Q: How does a binder hold on to a site made mostly of beta strands, where backbone groups need hydrogen-bond partners and greasy side chains lie among polar ones? The target is a phospholipid-binding protein of the PBP family, from Pseudomonadota.

Its sequence is: MAKAQEFEGFGCSGGNLSPQLSWSGAPKGTEAFAVFAYDPDAPTGSGWWHWQLINIPKEVTTLPTGAGDPGKNLAPAGSFSNRNDYGAVGFGGACPPAGHGPHRYQFTVYALSKKLELPEGASGALAGYMVKAHALGSSTIEALYKKD

The starting minibinder is: HHGHRLELLMAMPTKKGLLIFVTDEEVSLHLKKAFEKRYGIKAEVRQDKRHPNIFHLIINGRSARQAAELRARRPEIIGFLARETAALYRRLAQ

The two are predicted to dock like this:
């Protein structure tokens, strides 16, 4: 990951830009996708959900840089983003504590058997549970980011 | 025959050009060959040091101008690589 993907806030001064993602090879029966960003190394007891974009149309196989910013209107029509663990809708970038070494940032695409609806105020954990319960397949890339 | 078909690609701009994350070695080597043929620019594949199942496709421009051109063409390049990944998996499924 680069400075562009660092959060803007909480002592971090990055670009807060979600990375460009692309995928292929969805299983038969895929009706939608979800894209998550997760830091399992955050010292919270439960990691840190950086992004949960859900109901990406089955015809869509790419997200541009900055798709996680609601103000850019780059997310696919029909998709929605759950609130991240910074408390905002969309992508919140990396902000690992300085000097803690690199954190893992896991970007996962899920191929969903159906479109999903979340309860109002759904936690990142509940959204994760619901997405995994309907996932026909997934693929995860892991990137490191640290602050000195 | 590989046991997985859904492949996520992540493209990051670098000072010298592009870094593409790929989750399969055979896919990464195919993409290197396909990219070099289509674009005429050398690419390298390296295994991630901490994650043995993640491979880096490294595309470095020969100049600062070529590096900037590669970064600007990132959406086109990742679209091509995703189509090549899908084509590889269709061929392997036969």
């Amino acid at each position: 990951m680069a400075k562009a993907q660092e959060f803007e806030g909480f002592g971090c001064s990055g670009g807060n830009l979600s990375p460009q993602l692309s995928w292929s090879g969805a299983p038969k029966g895929t009706e939608a996708f979800a894209v998550f960003a997760y830091d399992p190394d955050a010292p919270t007891g439960s990691g840190w959900w950086h992004w949960q974009l859900i109901n990406i149309p089955k015809e869509v196989t790419t997200l541009p840089t900055g798709a996680g910013d609601p103000g850019k209107n780059l997310a696919p029509a029909g998709s929605f983003s759950n609130r991240n663990d910074y408390g905002a809708v969309g992508f919140g970038g990396a902000c690992p504590p300085a000097g803690h070494g690199p954190h893992r940032y896991q970007f996962t695409v899920y191929a969903l058997s159906k479109k999903l609806e979340l309860p109002e105020g759904a936690s990142g954990a509940l959204a994760g549970y619901m997405v995994k319960a309907h996932a026909l397949g997934s693929s995860t890339i892991e990137a490191l980011y640290k602050k000195d | 025959h590989h046991g997985h078909r859904l492949e996520l690609l992540m493209a990051m701009p670098t000072k010298k050009g592009l870094l593409i994350f790929v989750t399969d070695e055979e896919v990464s080597l195919h993409l290197k060959k396909a990219f070099e043929k289509r674009y005429g620019i050398k690419a390298e594949v390296r295994q991630d040091k901490r994650h043995p199942n993640i491979f880096h496709l490294i595309i470095n421009g020969r100049s600062a101008r070529q590096a900037a051109e590669l970064r600007a063409r990132r959406p086109e390049i990742i679209g091509f690589l995703a189509r090549e990944t899908a084509a590889l998996y269709r061929r392997l499924a036969q």

A: The binder lays its first strand along target residues Gln20 to Ser24, pairing backbone with backbone, while its side chains reach toward neighboring strands. Every structure and binding outcome here is predicted, and none is measured. Each candidate is made from the current lead, the best design so far, and compared with it.

Q: What does L8F do?

A: Binder Leu8, on the first strand, touches target Leu21, Trp23, Phe107, Thr108, Val109, Ser139 and Ile141, with a backbone hydrogen bond to Ser139. The mutation is predicted to strengthen binding greatly, and this candidate becomes the current lead. Phe8 keeps that packing and adds target Thr140, though the hydrogen bond goes, and binder Arg50 gains a salt bridge to target Glu142. The ring may fill the hydrophobic patch well, but the contacts hardly explain so large a gain.

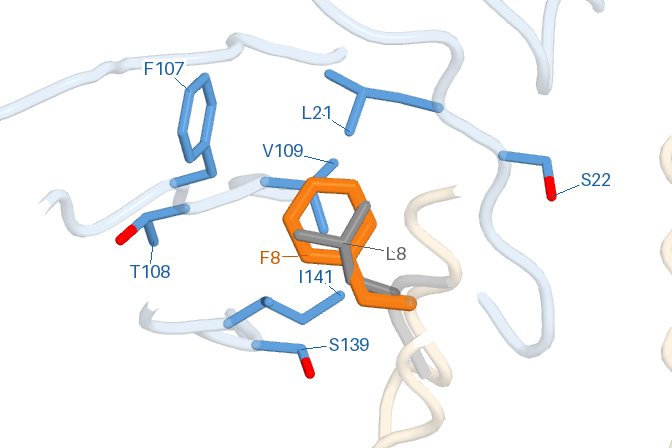
L8F, with the old side chain gray, the new one orange, and target residues including Leu21, Phe107 and Val109 blue. Each close-up shows one of several predicted models, with close polar atoms joined by dashes; the discussion ignores those that don't recur across predictions.

Q: And F8I at the same position?

A: Binder Phe8 spans the patch from target Leu21 and Trp23 to Ile141. Isoleucine comes out far behind in the prediction. It retains target Val109 and Ser139 through Ile141 but loses Leu21, Trp23, Phe107 and Thr108. A side chain that branches beside the backbone probably cannot reach across.

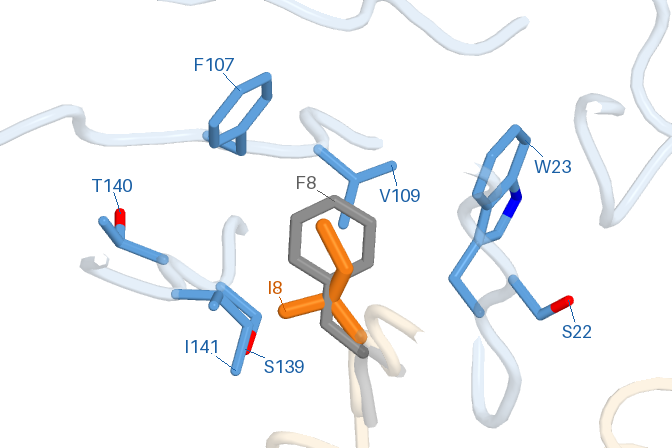
F8I near target Trp23, Phe107, Val109 and Ile141.

Q: What about F21W, I54D and P75H together?

A: In the binder, second-strand Phe21 rests on target Ile141 and Ala143, loop residue Ile54 meets target Ile141, and second-helix Pro75 grazes target Gln20. The predicted effect is strongly negative. Trp21 adds a hydrogen bond to the backbone of target Glu142, and His75 one to target Gln20, but Asp54 makes little contact and binder Arg50 loses its salt bridge. Placing a charge near a hydrophobic surface may be costly, though no single mutation can be blamed.

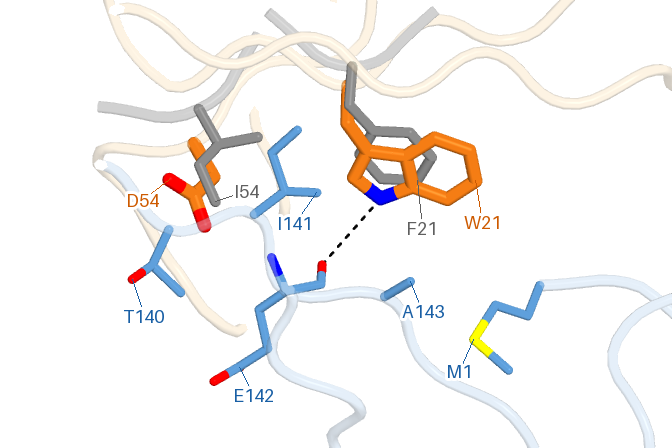
F21W and I54D beside target Thr140, Ile141, Glu142 and Ala143.

Q: How does L6Q fare?

A: Binder Leu6, in the loop before the first strand, lies against target Ala26, Val109 and Ser138 and makes a backbone hydrogen bond to Ser139. Glutamine is computed to be highly unfavorable. It finds no stable contact, and the binder sits differently on the target. This suggests that the position is a hydrophobic anchor that a polar amide cannot supply.

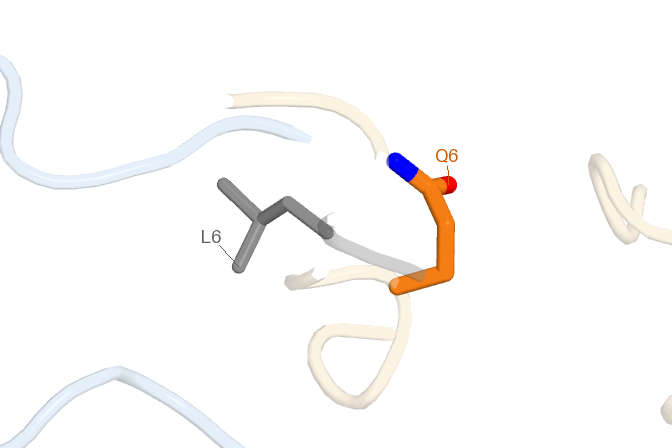
L6Q, with the old binder laid onto the new pose and no target residue near enough to draw.

Q: What happens with H51Y?

A: Binder His51, in a loop, touches and hydrogen-bonds to target Glu142. Tyrosine is predicted to weaken binding. It keeps both interactions and reaches target Arg104, but the salt bridge from binder Arg50 disappears. The larger ring may disturb the arrangement around the glutamate.

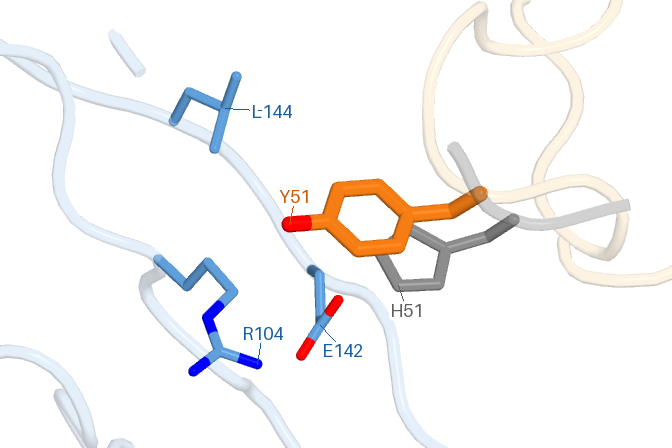
H51Y with target Arg104, Glu142 and Leu144.

Q: Suppose L6V, F8I and H51F are combined?

A: Binder Leu6 and Phe8 cover the surface around target Val109, while binder His51 bonds to target Glu142. This candidate comes out behind in the prediction. Val6 contacts target Gly137 through Ser139, Ile8 again misses target Leu21 and Trp23, and Phe51 trades the hydrogen bond for wider packing. F8I is a plausible cause, since it hurts alone, but the contacts leave unclear why the combination suffers less.

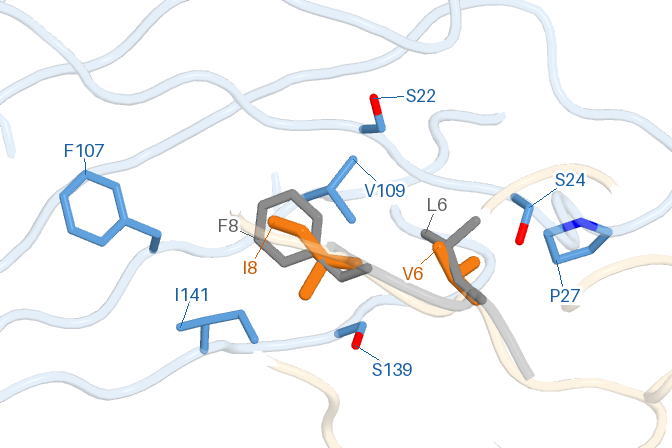
F8I and L6V near target Pro27, Phe107, Val109 and Ser139.

Q: What does F8T give?

A: It replaces the binder ring that reaches target Leu21, Trp23 and Phe107, and the predicted effect is sharply negative. Thr8 hydrogen-bonds to target Ser139 but packs only against Ile141. That polar bond apparently cannot repay the lost hydrophobic coverage.

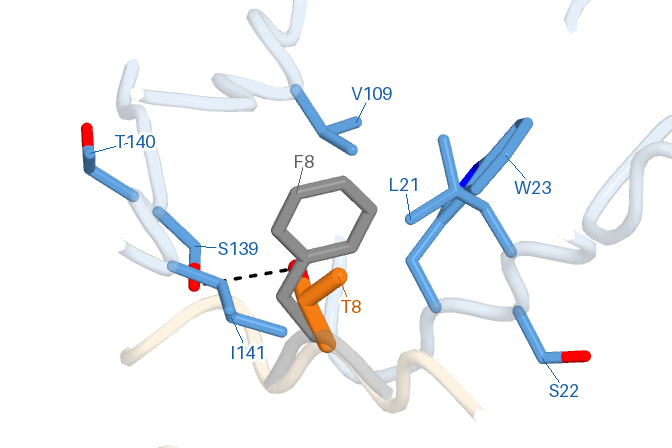
F8T among target Leu21, Trp23, Ser139 and Ile141.

Q: And F8Y with H51N and A86T?

A: Binder Phe8 occupies the hydrophobic patch, His51 bonds to target Glu142, and second-helix Ala86 just brushes target Ser24. The combination is computed to be very unfavorable. No reliable arrangement of the complex emerges, so there are no new contacts to read. Burying the tyrosine hydroxyl could be the problem, but this candidate does not separate the mutations.

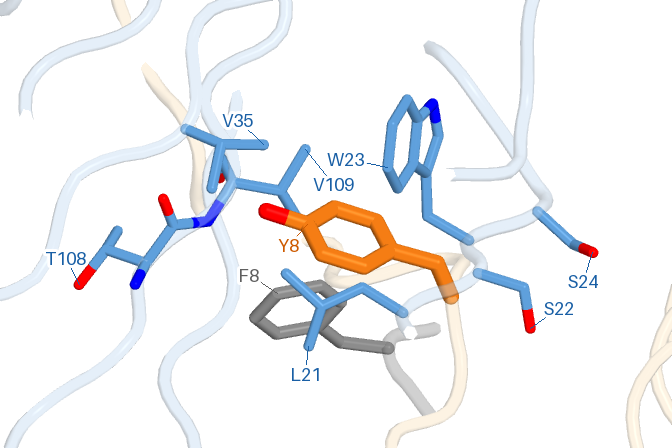
F8Y, with the variant laid onto the earlier pose, near target Leu21, Trp23, Val35 and Val109.

Q: What about Y89L, on the binder's second helix?

A: Binder Tyr89 leans on target Gly25. Leucine comes out ahead in the prediction and joins Phe8 in the current lead. Leu89 touches target Ser24 instead, and binder Leu9 gains packing against target Ser22. The smaller side chain may let the helix settle more comfortably beside the paired strands.

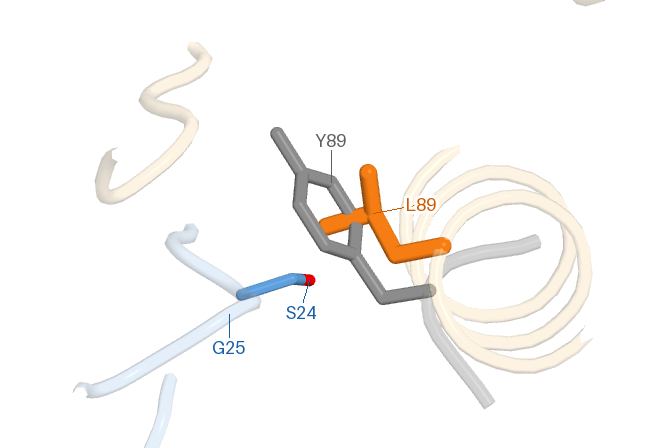
Y89L beside target Ser24 and Gly25.

Q: How does F8L behave in that background?

A: Binder Phe8 still stretches from target Leu21 to Ile141. Restoring leucine leaves predicted binding about the same, so Phe8 stays. Leu8 loses target Phe107 and Thr108 but, unlike isoleucine or threonine, keeps Leu21 and Trp23, which may be the contacts that matter. Why phenylalanine's earlier advantage vanishes is unclear.

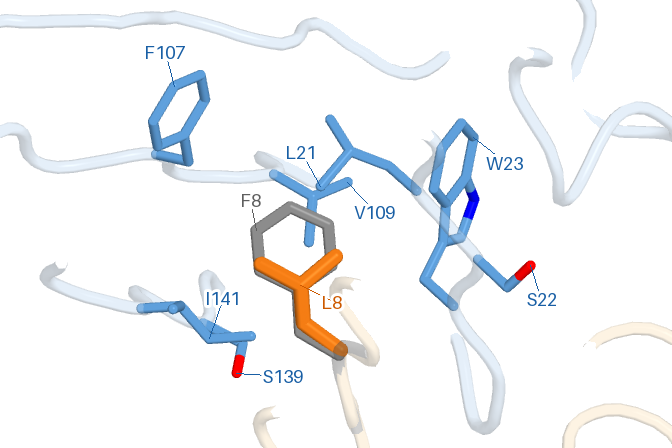
F8L near target Leu21, Trp23, Phe107 and Val109.

Q: What does L6F do?

A: Binder Leu6 now contacts target Trp23, Ala26, Val109 and Ser138. Phenylalanine is predicted to strengthen binding and is carried forward. It keeps those neighbors and the backbone bond to target Ser139, adding Pro27, Phe33, Tyr110, Ala111 and Gly137. The ring seems to fill a largely nonpolar recess that leucine only partly occupies.

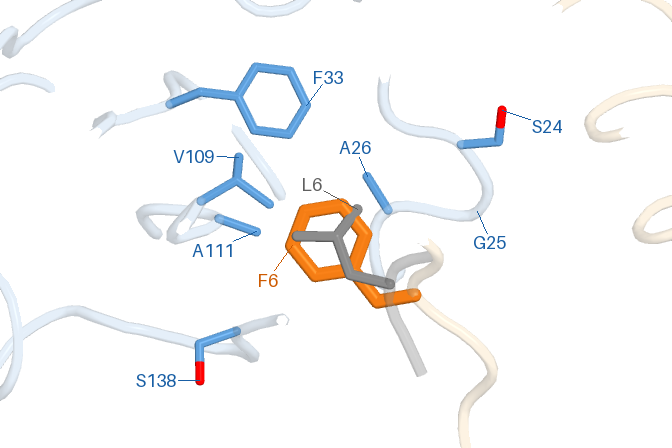
L6F among target Ala26, Phe33, Val109 and Ala111.

Q: With binder Phe6 in place, what does F8L do?

A: Binder Phe8 has the same partners, including target Phe107 and Thr108. The candidate comes out level in the prediction, leaving the current lead unchanged. Leu8 gives up those contacts, holds target Leu21 and Trp23, and makes a backbone hydrogen bond to Ser139. Its reach again appears sufficient.

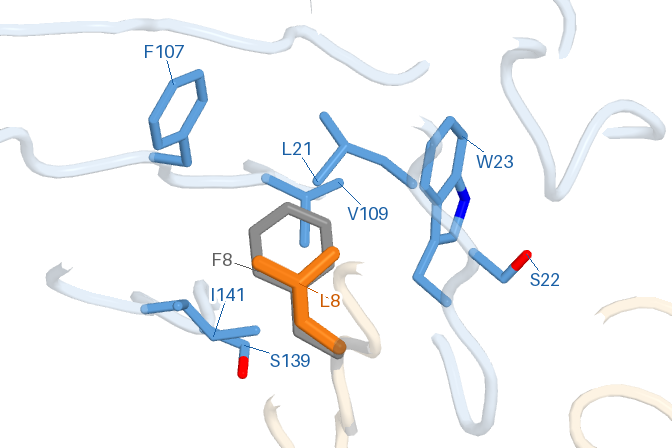
F8L with target Leu21, Trp23, Ser139 and Ile141.

Q: And A11N?

A: Binder Ala11, on the first strand, pairs its backbone with that of target Gln20. The predicted effect is neutral, and alanine stays. Asn11 also hydrogen-bonds to Gln20, though the backbone pairing is lost, so this looks like an even exchange.

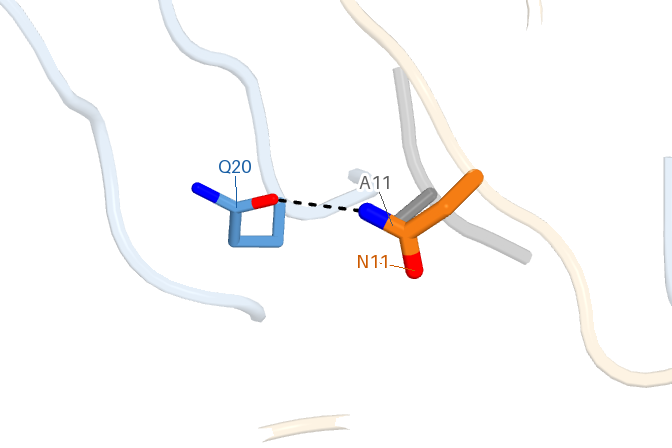
A11N beside target Gln20.

Q: What comes of E7V?

A: Binder Glu7, also on the first strand, shares a backbone hydrogen bond with target Ser24. Valine is computed to be favorable and enters the current lead. The bond persists, while binder Thr23 gains a hydrogen bond to target Ser139 and binder Met12 touches target Ala2. Valine adds no contact itself, so its preference for strand geometry may be what helps.

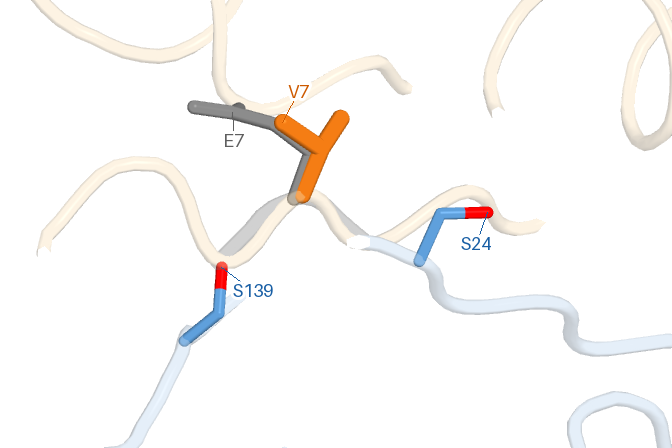
E7V with target Ser24 and Ser139.

Q: How about L9M, R74M and I78V at once?

A: Binder Leu9, on the first strand, pairs with and packs against target Ser22. On the binder's second helix, Arg74 hydrogen-bonds to target Thr65 and Ile78 touches target Gln20. The predicted effect is positive, and all three are kept. Met9 retains only the backbone pairing, Met74 scarcely reaches the target, and Val78 still meets Gln20, as binder Ala11 now does through packing. These contacts do not explain the gain, and no mutation earns individual credit.

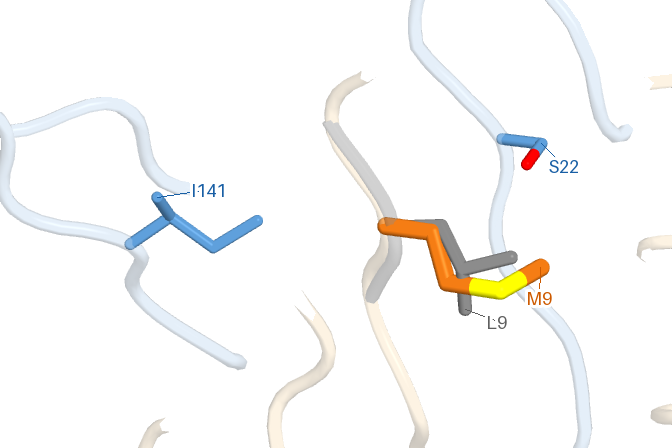
L9M near target Ser22 and Ile141.

Q: What does F21R change?

A: Binder Phe21 covers target Ile141 and Ala143. Arginine is computed to make little difference and is not adopted. It keeps Ile141 but loses Ala143, perhaps because its aliphatic stem substitutes for part of the ring.

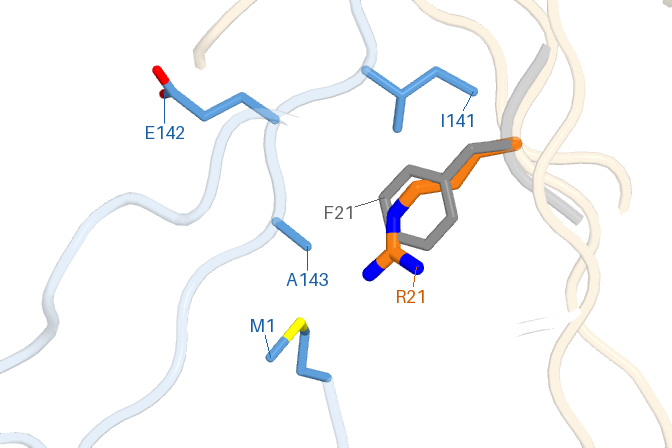
F21R beside target Met1, Ile141, Glu142 and Ala143.

Q: And H51N by itself?

A: Binder His51 touches and hydrogen-bonds to target Glu142. Predicted binding is essentially unchanged, so histidine remains. Asn51 preserves both interactions, suggesting that a compact polar side chain is enough.

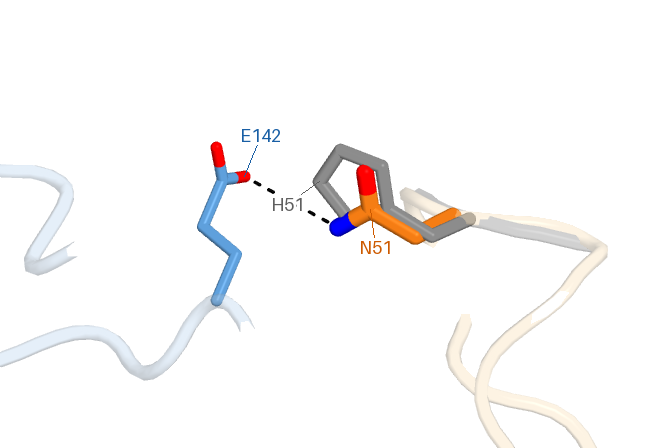
H51N with target Glu142.

Q: What about A86F?

A: Binder Ala86 only skims target Ser24. The candidate comes out even in the prediction and is not kept. Phe86 makes similarly faint contact, so its extra bulk probably lies outside the interface.

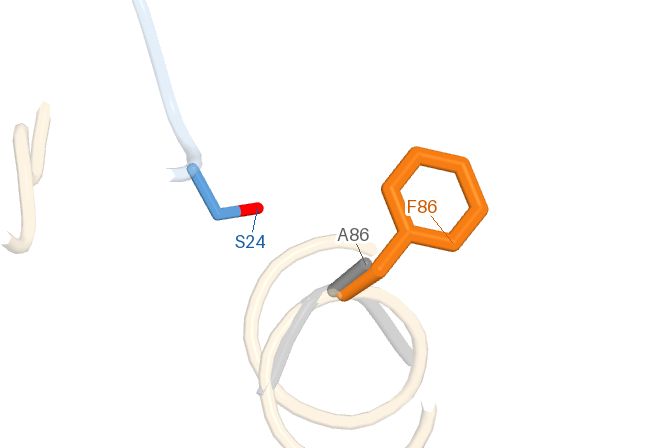
A86F near target Ser24.

Q: Which design is best overall?

A: The one carrying L6F, E7V, L8F, L9M, R74M, I78V and Y89L. It comes out far ahead of the start in the prediction, with a confidently modelled interface.

Its sequence is: HHGHRFVFMMAMPTKKGLLIFVTDEEVSLHLKKAFEKRYGIKAEVRQDKRHPNIFHLIINGRSARQAAELRARMPEIVGFLARETAALLRRLAQ

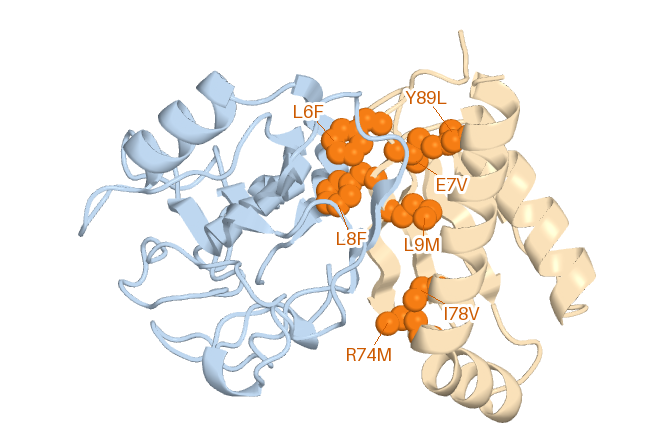
The final complex, target pale blue and binder pale orange, with side chains that differ from the start as orange spheres.

Q: What does this target want from a binder?

A: The predictions favor a strand whose alternating residues do different jobs. Binder positions 7, 9 and 11 pair through their backbones with target Ser24, Ser22 and Gln20, with valine preferred over glutamate at 7. Binder positions 6, 8 and 10 supply the hydrophobic packing: phenylalanine at 6, phenylalanine or leucine at 8 to reach target Leu21 and Trp23, and methionine, never varied, at 10.

Around that core, they favor a compact hydrogen-bonding residue at binder position 51 for target Glu142, and leucine over tyrosine at 89. Binder Phe21 and Ile54 cover target Ile141, though position 21 tolerates arginine. The choices predicted to weaken binding, and so to avoid, are glutamine at 6, beta-branched isoleucine or threonine at 8, and tyrosine at 51.